# Replacements in a minibinder against a Massilia horti Rap1a domain protein

The target was the Rap1a immunity protein domain-containing protein from Massilia horti.

Target sequence: MIFGLLVVVGGYAAGAGKTILFPPQLSSTDFVRQWRGAPGFPADWPPRVQGDKAYAEGYLAAVVDLTQGTKWCSPAQMEPGERDDRVIYAVEKSPTNTNAAKALLDQYVARFPCQ

Starting minibinder sequence: SDEKLIEAIEFLKGGTVDAQIFNAADFFERAGYSEEDFEDWLAKAGGSEEGIRKAYEELLKDPDFKKYLEELSKQLKKDLKSVLD

Backbone model:
């Protein structure tokens, strides 16, 4: 058992930075940026960009899961990918909303109301 | 439902390696670490999912990162609850 030697795992020195507390906030503009990723094939993106896209995908899935069937209804003859692309394009063309989830919901409701 | 909201929040708090990379990057920026500090963290974690998961587990021991995740949870709950039935 090696005792008394601590190596900082993950490549950073804990406590080296200074904490500046801001609430984490995902704006609609930042959501779209994360969703769009970068030029080229996603498999070739830097890991940070891949993480950004995966986070945006999870975020969108959360909004959809929380609201589909109650606030808006998925059209039966449209693939979910196309449905979502239309919403995100509409969000991109709209003024920035500080709450990306609300911006997304507003576009789902506007485009796919329940009958 | 409240169950779906809780699941969504836990997923976005690092339920995948990609979410872990995002949260680490955002934390480093907000905590005042340099971009080089984050790049060094990511490089030393290695290119494998296991390496990133291990580095993230060590990051979870940092009191500042715990506070960051608490604030992230509060903000996600507020924003996502605004769309909940």
């Amino acid at each position: 058992m090696i005792f008394g030697l601590l190596v900082v795992v993950g490549g950073y020195a804990a406590g080296a930075g200074k904490t500046i507390l801001f609430p984490p906030q995902l704006s609609s503009t930042d959501f779209v940026r994360q969703w769009r990723g970068a030029p080229g094939f996603p498999a070739d993106w830097p890991p940070r960009v891949q993480g950004d896209k995966a986070y945006a995908e999870g975020y969108l899935a959360a909004v959809v899961d929380l609201t589909q069937g109650t606030k808006w209804c998925s059209p039966a003859q449209m693939e979910p990918g196309e449905r979502d692309d239309r919403v995100i394009y509409a969000v991109e063309k709209s003024p920035t909303n500080t709450n990306a989830a609300k911006a997304l919901l507003d576009q789902y409701v506007a485009r796919f109301p329940c009958q | 439902s409240d169950e779906k909201l809780i699941e969504a929040i836990e997923f976005l708090k690092g339920g995948t390696v990609d979410a872990q990379i995002f949260n680490a990057a955002d934390f480093f920026e907000r905590a005042g670490y340099s971009e080089e500090d984050f790049e060094d963290w990511l490089a030393k974690a290695g290119g494998s999912e296991e390496g990133i998961r291990k580095a993230y587990e060590e990051l979870l021991k940092d009191p500042d990162f715990k506070k960051y995740l608490e604030e992230l949870s509060k903000q996600l709950k507020k924003d996502l609850k605004s769309v909940l039935d």

All structures and effects on binding described here were computed predictions, not measurements.

## Step 1: Y68F

The first replacement, Y68F, removed the hydroxyl from Tyr68, a residue in the binder's helix 5 with no consistent target contact. Relative to the starting design, which was the incumbent, predicted affinity was lowered.

Phe68 lay against the target's Ile20 and Phe22. Further along the helix, binder Asp79 traded its hydrogen bond to target Gln25 for bonds to target Asn99 and the Leu26 backbone, while binder Ser82 lost its bond to Asn99. The new hydrophobic contact may not have repaid this rearrangement or the missing hydroxyl. Tyr68 stayed.

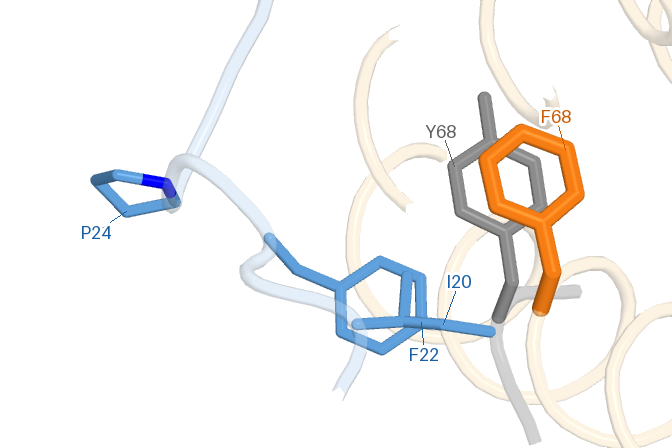
Y68F with target Ile20, Phe22 and Pro24, showing the old side chain in gray, the new one in orange and target residues in blue. Each close-up shows one of several predicted models, with close polar atoms joined by dashes; some don't hold up in repeat predictions, and the text doesn't count them.

## Step 2: V83D

Val83, near the end of the binder's helix 5, nestled among the target's Leu66, Thr67, Ala101 and Leu105. The V83D variant was compared with the incumbent, and its predicted binding was judged worse.

Asp83 left that patch and hydrogen-bonded to target Gln25, and the binder shifted on the target. Binder Leu84 reached target Val63 and Thr67, but binder Asp79 and Ser82 lost touch with target Asn99. A carboxylate is costly to bury among mostly nonpolar groups, which probably explained the move. Val83 was retained.

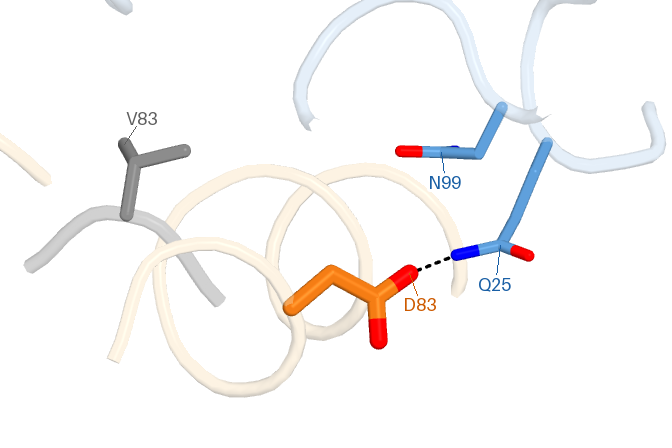
V83D with target Gln25 and Asn99, the old binder superimposed on the new pose.

## Step 3: A24V and W41F

This step paired A24V in the binder's helix 2 with W41F in helix 3. Ala24 had no lasting target contact, and Trp41 only grazed target Tyr12. Once both replacements were made, the binder was predicted to grip the target more tightly than the incumbent did.

Neither Val24 nor Phe41 settled against the target, so the contacts did not explain the gain. Better packing within the binder was one possibility, and neither replacement could be credited alone. The double variant became the incumbent.

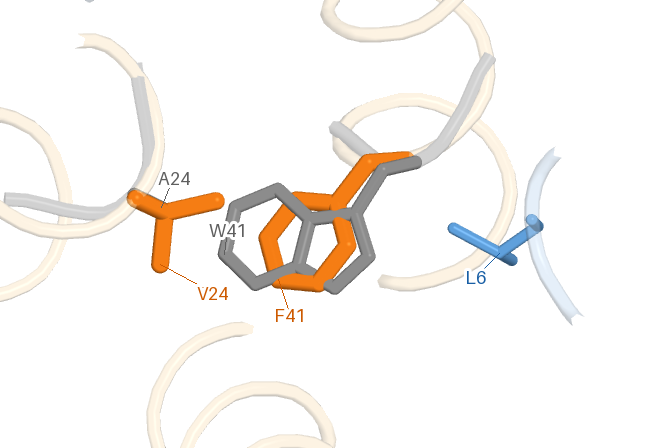
W41F and A24V with target Leu6, the old binder superimposed on the new pose.

## Step 4: L72R and S82D

L72R and S82D put two charges into the binder's helix 5. Leu72 had rested on target Pro23, while Ser82 had brushed target Asn99, Ala101 and Lys102. Against the incumbent, the computed result was far worse.

Arg72 kept the Pro23 contact and hydrogen-bonded to target Tyr55, whereas Asp82 found no regular partner. Binder Leu80 came away from target Ala62, and binder Val83 from target Leu66. This loosened hydrophobic packing may have outweighed the new contacts, although the effects of the two replacements could not be separated. Both were dropped.

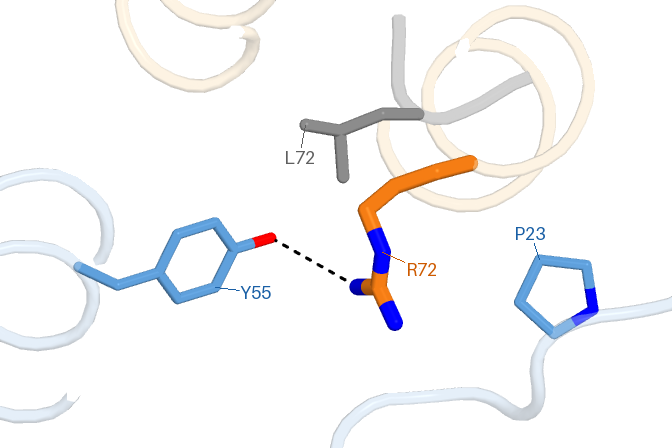
L72R with target Pro23 and Tyr55.

## Step 5: D18L

Asp18, in the binder's helix 2, sat against target Ala54. What D18L did was boost predicted binding over that of the incumbent.

Leu18 stayed on Ala54 and also reached target Gln50. The methyl group of alanine offers a carboxylate no polar partner, so leucine was probably the better match, able to cover both that methyl and the aliphatic part of the glutamine. The gain came despite a lost hydrogen bond between the backbone of binder Asp85 and target Lys71. D18L was carried forward with A24V and W41F.

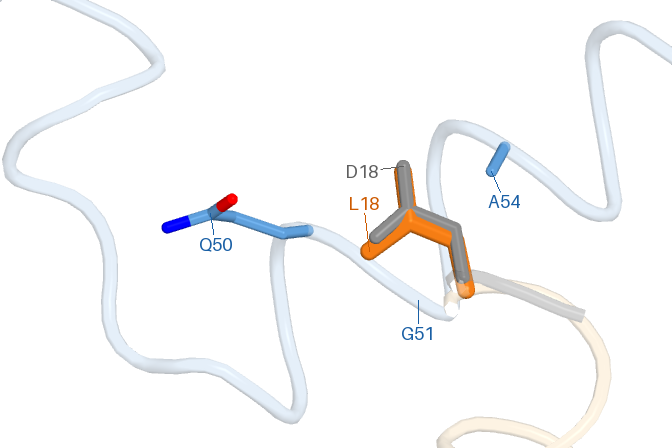
D18L with target Gln50, Gly51 and Ala54.

## Step 6: L72Y

Next came L72Y, which placed an aromatic ring where Leu72 of the binder's helix 5 met target Pro23. Relative to the incumbent, modelled affinity was sharply lowered.

Tyr72 touched both Pro23 and Tyr55 of the target, but neighbouring binder Glu71 lost its own contact with Pro23. Like arginine in step 4, tyrosine was longer and more polar than leucine, which suggested that the space suited a compact nonpolar side chain. Leu72 remained.

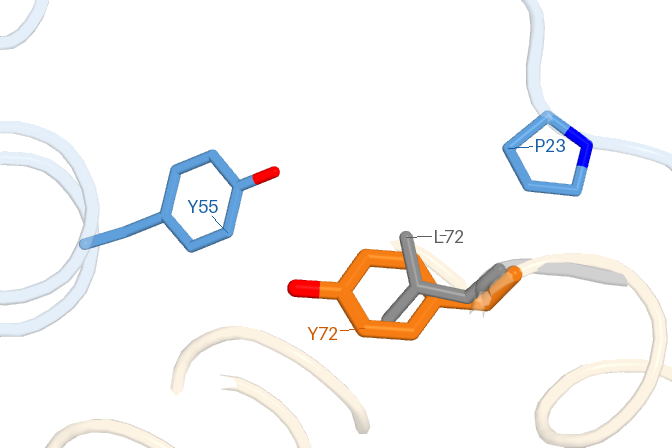
L72Y with target Pro23 and Tyr55.

## Step 7: I21Q

Ile21, in the binder's helix 2, leaned on target Pro47. The I21Q variant was assessed against the incumbent, and its predicted binding was judged about equivalent.

Gln21 preserved that contact and added a hydrogen bond to the Pro47 backbone. Elsewhere, binder Arg30 and Tyr68 moved from target Pro23 to Phe22. The new bond may only have repaid the cost of taking an amide out of water. The incumbent kept Ile21.

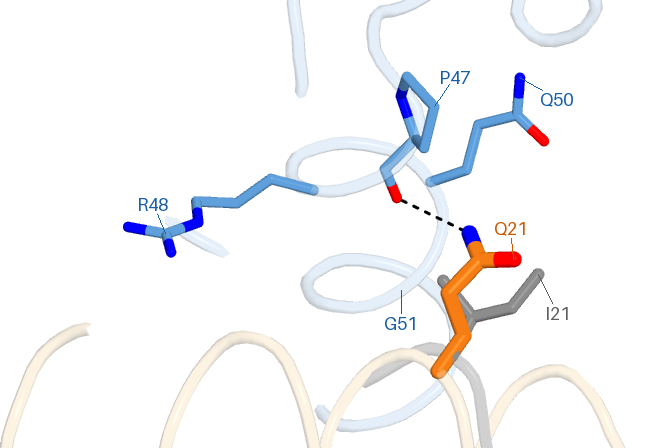
I21Q with target Pro47, Arg48, Gln50 and Gly51.

## Step 8: D79I

Asp79, in the binder's helix 5, lay against target Gln25 and hydrogen-bonded to target Tyr59 and the backbone of target Leu26. Once D79I was made, the binder was expected to hold the target far more loosely than the incumbent did.

The variant could not be placed reliably on the target, leaving its contacts unknown. An isoleucine side chain cannot form either hydrogen bond, so the likely cause was the loss of a polar anchor. The replacement was discarded.

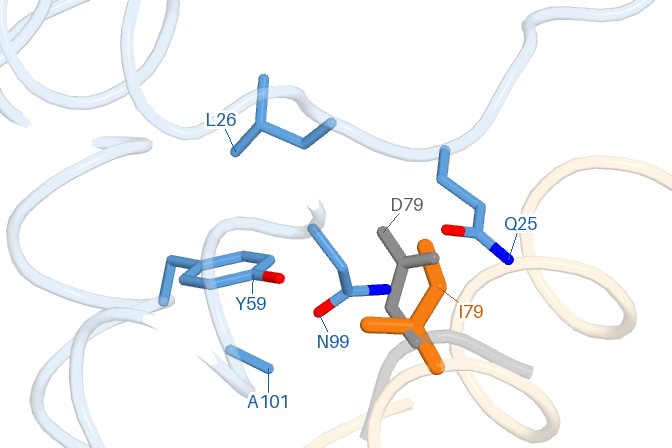
D79I with target Gln25, Leu26, Tyr59, Asn99 and Ala101.

## Step 9: Y68F

Y68F was tried again, now in a binder whose Tyr68, in helix 5, touched target Pro23. The predicted outcome against the incumbent was far worse.

Phe68 still met Pro23, but binder Glu71 lost that residue and binder Gln75 lost target Pro24. Since phenylalanine fared poorly in both backgrounds, the hydroxyl may have helped to seat helix 5 along this target loop, although no hydrogen bond from it to the target was seen. Tyr68 again stayed.

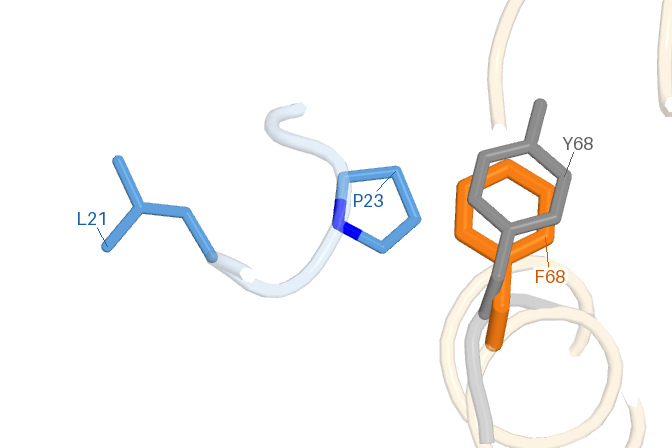
Y68F with target Leu21 and Pro23.

## Step 10: L80A

Leu80, in the binder's helix 5, covered Ala62 and Leu66 on a target helix. The effect of L80A was to reduce predicted binding to far below the incumbent's.

No dependable binding arrangement emerged. Cutting leucine back to a methyl group probably left a gap in the hydrophobic contact between the helices, and it may also have weakened the binder's own core. Leu80 was kept.

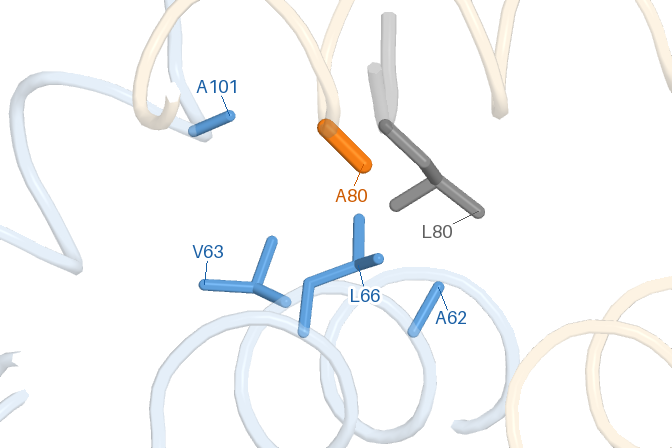
L80A with target Ala62, Val63, Leu66 and Ala101.

## Step 11: K44P

K44P replaced Lys44 in the binder's helix 3, which made only glancing contact with target Ile2. Relative to the incumbent, predicted affinity was neither clearly raised nor lowered.

Pro44 had no persistent target partner. Contacts between binder Leu42 and target Pro47, and between binder Asp64 and target Ile20, disappeared, apparently at little cost. Proline usually disturbs helices, so its tolerance here may have reflected a position near the helix end. The incumbent was unchanged.

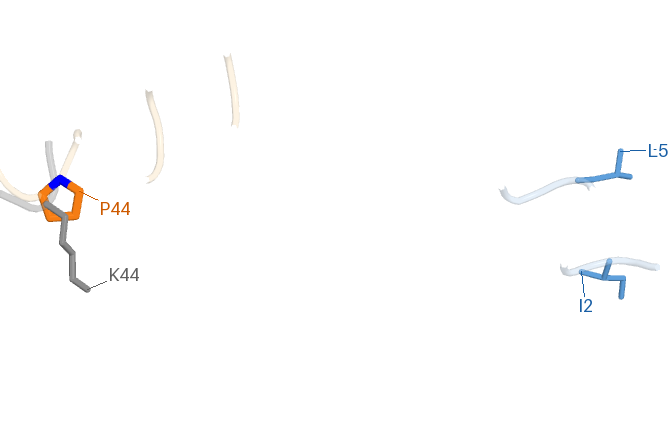
K44P with target Ile2 and Leu5.

## Step 12: D37E

Asp37, in the binder's helix 3, had no stable contact with the target. The D37E variant was weighed against the incumbent, and its computed binding was essentially equivalent.

Glu37 did not engage the target either. Adding one methylene while keeping the charge presumably mattered little at a position without a partner. Asp37 was left in place.

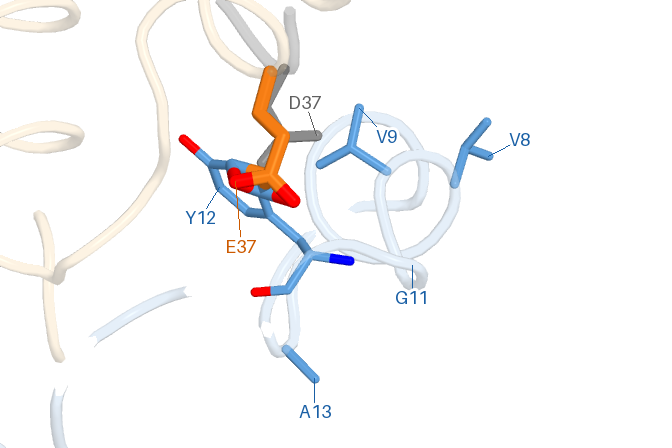
D37E with target Val8, Val9, Gly11, Tyr12 and Ala13.

## Step 13: D79Y

D79Y returned to Asp79 in the binder's helix 5, with its contact to target Gln25 and its hydrogen bonds to the target's Tyr59 and Leu26 backbone. With this replacement made, the binder was predicted to grip far more weakly than the incumbent.

As with isoleucine, the complex was too uncertain to interpret. Tyrosine can form hydrogen bonds, but its hydroxyl sits at the far end of a bulky ring. Together, the two results suggested that the site needed a short polar side chain. Asp79 was retained.

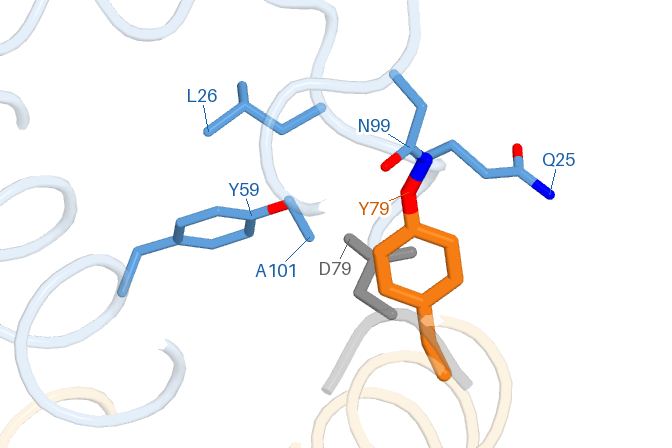
D79Y with target Gln25, Leu26, Tyr59, Asn99 and Ala101.

## Step 14: E71Q

E71Q neutralized Glu71 in the binder's helix 5, which ran alongside target Phe22 and Pro23. Variant and incumbent came out about level in predicted binding.

Gln71 held on to Phe22 but not Pro23, and binder Ala8 gained a contact with target Ala62. The negative charge appeared to contribute little, as was reasonable beside two nonpolar partners. The replacement was not adopted.

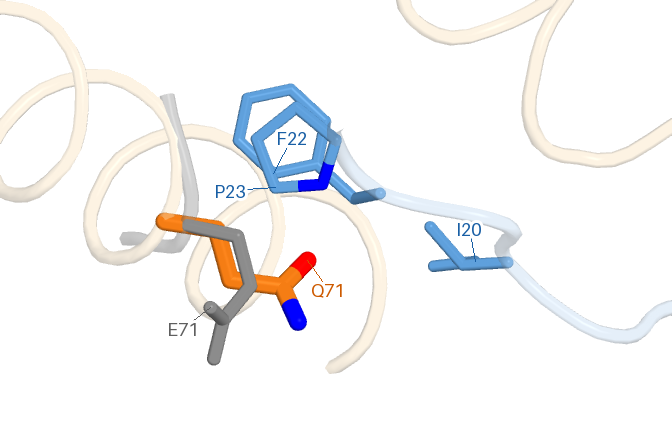
E71Q with target Ile20, Phe22 and Pro23.

## Step 15: F27I

Phe27, in the binder's helix 2, pressed against target Ile20. What F27I did was cut predicted binding steeply relative to the incumbent.

The variant had no trustworthy placement on the target. Isoleucine is also hydrophobic, but it is smaller and branches next to the backbone. It may have failed to fill the ring's space, either against the target or inside the binder. Phe27 stayed.

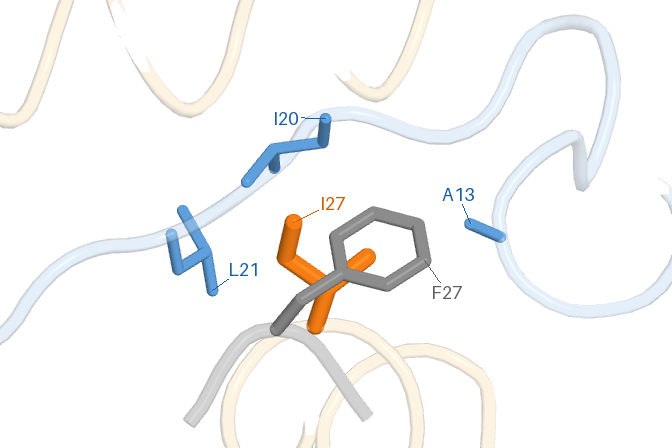
F27I with target Ala13, Ile20 and Leu21.

## Step 16: Y33W and D37L

This step combined Y33W, in a binder loop, with D37L in helix 3. Tyr33 skimmed target Val9 and Gly11, and Asp37 had no regular target partner. Relative to the incumbent, modelled affinity hardly moved.

Trp33 lay on target Phe3 and Val7, while Leu37 remained unengaged. Binder Arg30, Tyr68 and Leu72 picked up target Phe22, as some contacts with target Ile20 and Pro23 were lost. These changes may have cancelled out, or the target's N-terminal stretch may have offered little to hold. Neither replacement was kept.

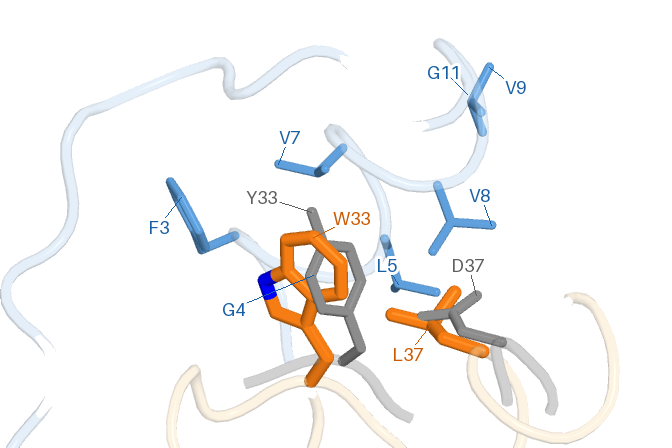
Y33W and D37L with target Phe3, Gly4, Leu5, Val7, Val8, Val9 and Gly11.

## Step 17: F27T and R30W

In the binder's helix 2, Phe27 contacted target Ile20 and Arg30 stretched across target Pro23 and Pro24. The variant carrying F27T and R30W was compared with the incumbent, and its predicted binding was judged far worse.

Its position on the target could not be established. Given step 15, losing the Phe27 ring to another small, branched residue was a plausible cause, but R30W was never tested alone and its share remained unknown. Both were rejected.

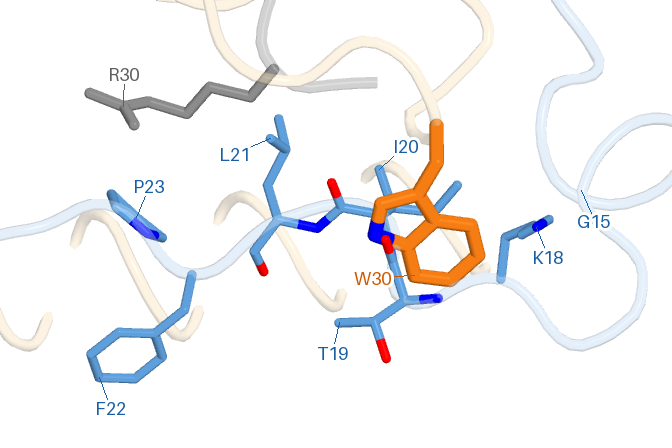
R30W with target Gly15, Lys18, Thr19, Ile20, Leu21, Phe22 and Pro23, the variant superimposed on the earlier design's pose.

## Step 18: A19L

Ala19, in the binder's helix 2, made no sustained contact with the target. Once A19L was made, the binder was predicted to hold the target more tightly than the incumbent did.

Leu19 reached target Ala54 and Tyr55. In the binder's helix 1, Leu5 and Ala8 also gained contacts with target Leu66 and Ala62, respectively. The longer side chain probably filled space that alanine had left open, extending the hydrophobic patch beside binder Leu18. This variant became the incumbent.

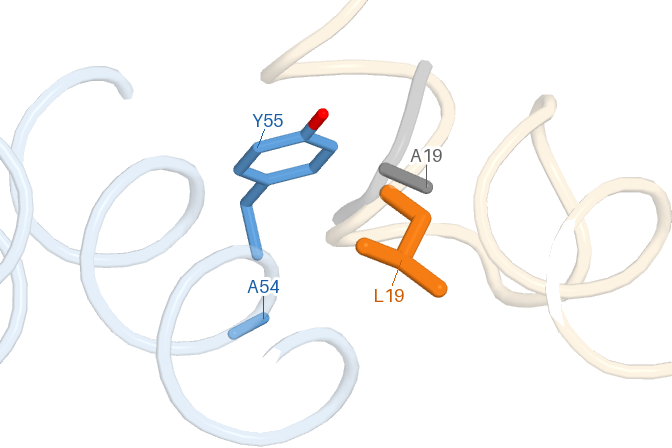
A19L with target Ala54 and Tyr55.

## The design with D18L, A19L, A24V and W41F

The best design overall carried these four replacements. It was predicted to bind far better than the starting design, and its interface was modelled with confidence.

Final sequence: SDEKLIEAIEFLKGGTVLLQIFNVADFFERAGYSEEDFEDFLAKAGGSEEGIRKAYEELLKDPDFKKYLEELSKQLKKDLKSVLD

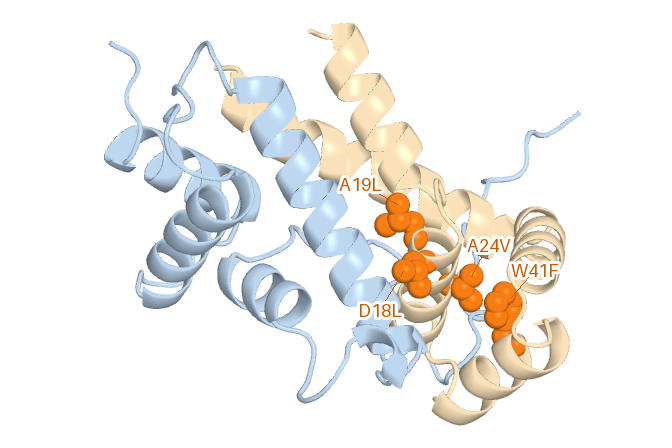
The whole final complex, with the target in pale blue, the binder in pale orange and the side chains changed by D18L, A19L, A24V and W41F as orange spheres.

## What the target wanted from a binder

The predictions favored hydrophobic coverage of the target's helical surface from Pro47 to Thr67. Binder Leu12 and Phe22 flanked target Tyr55, and leucines at binder positions 18 and 19, both touching target Ala54, each improved predicted binding. Further along, binder Leu80 met target Ala62, while binder Leu5, Val83 and Leu84 gathered around target Leu66. Position 80 appeared to need nonpolar bulk, and position 83 did better with valine than with an acid. Binder Val24 and Phe41 were favored as a pair, for reasons the contacts did not reveal.

Along the target loop from Ile20 to Leu26, the predictions favored keeping the binder's original side chains: a short hydrogen-bonding aspartate at 79, leucine at 72, tyrosine with its hydroxyl at 68, and phenylalanine at 27. The last was not among the final interface contacts and may have served partly to support the fold. Binder positions 21, 33, 37, 44 and 71 tolerated the replacements tried, without gain.

The changes to avoid, by these predictions, were hydrophobic or bulky residues at binder position 79, longer polar ones at 72, smaller ones at 27 or 80, loss of the hydroxyl at 68, and a negative charge at 83. An added contact or hydrogen bond did not by itself signal better predicted binding. The clearest gains came from extending nonpolar contact around target Ala54 while leaving the existing anchors intact.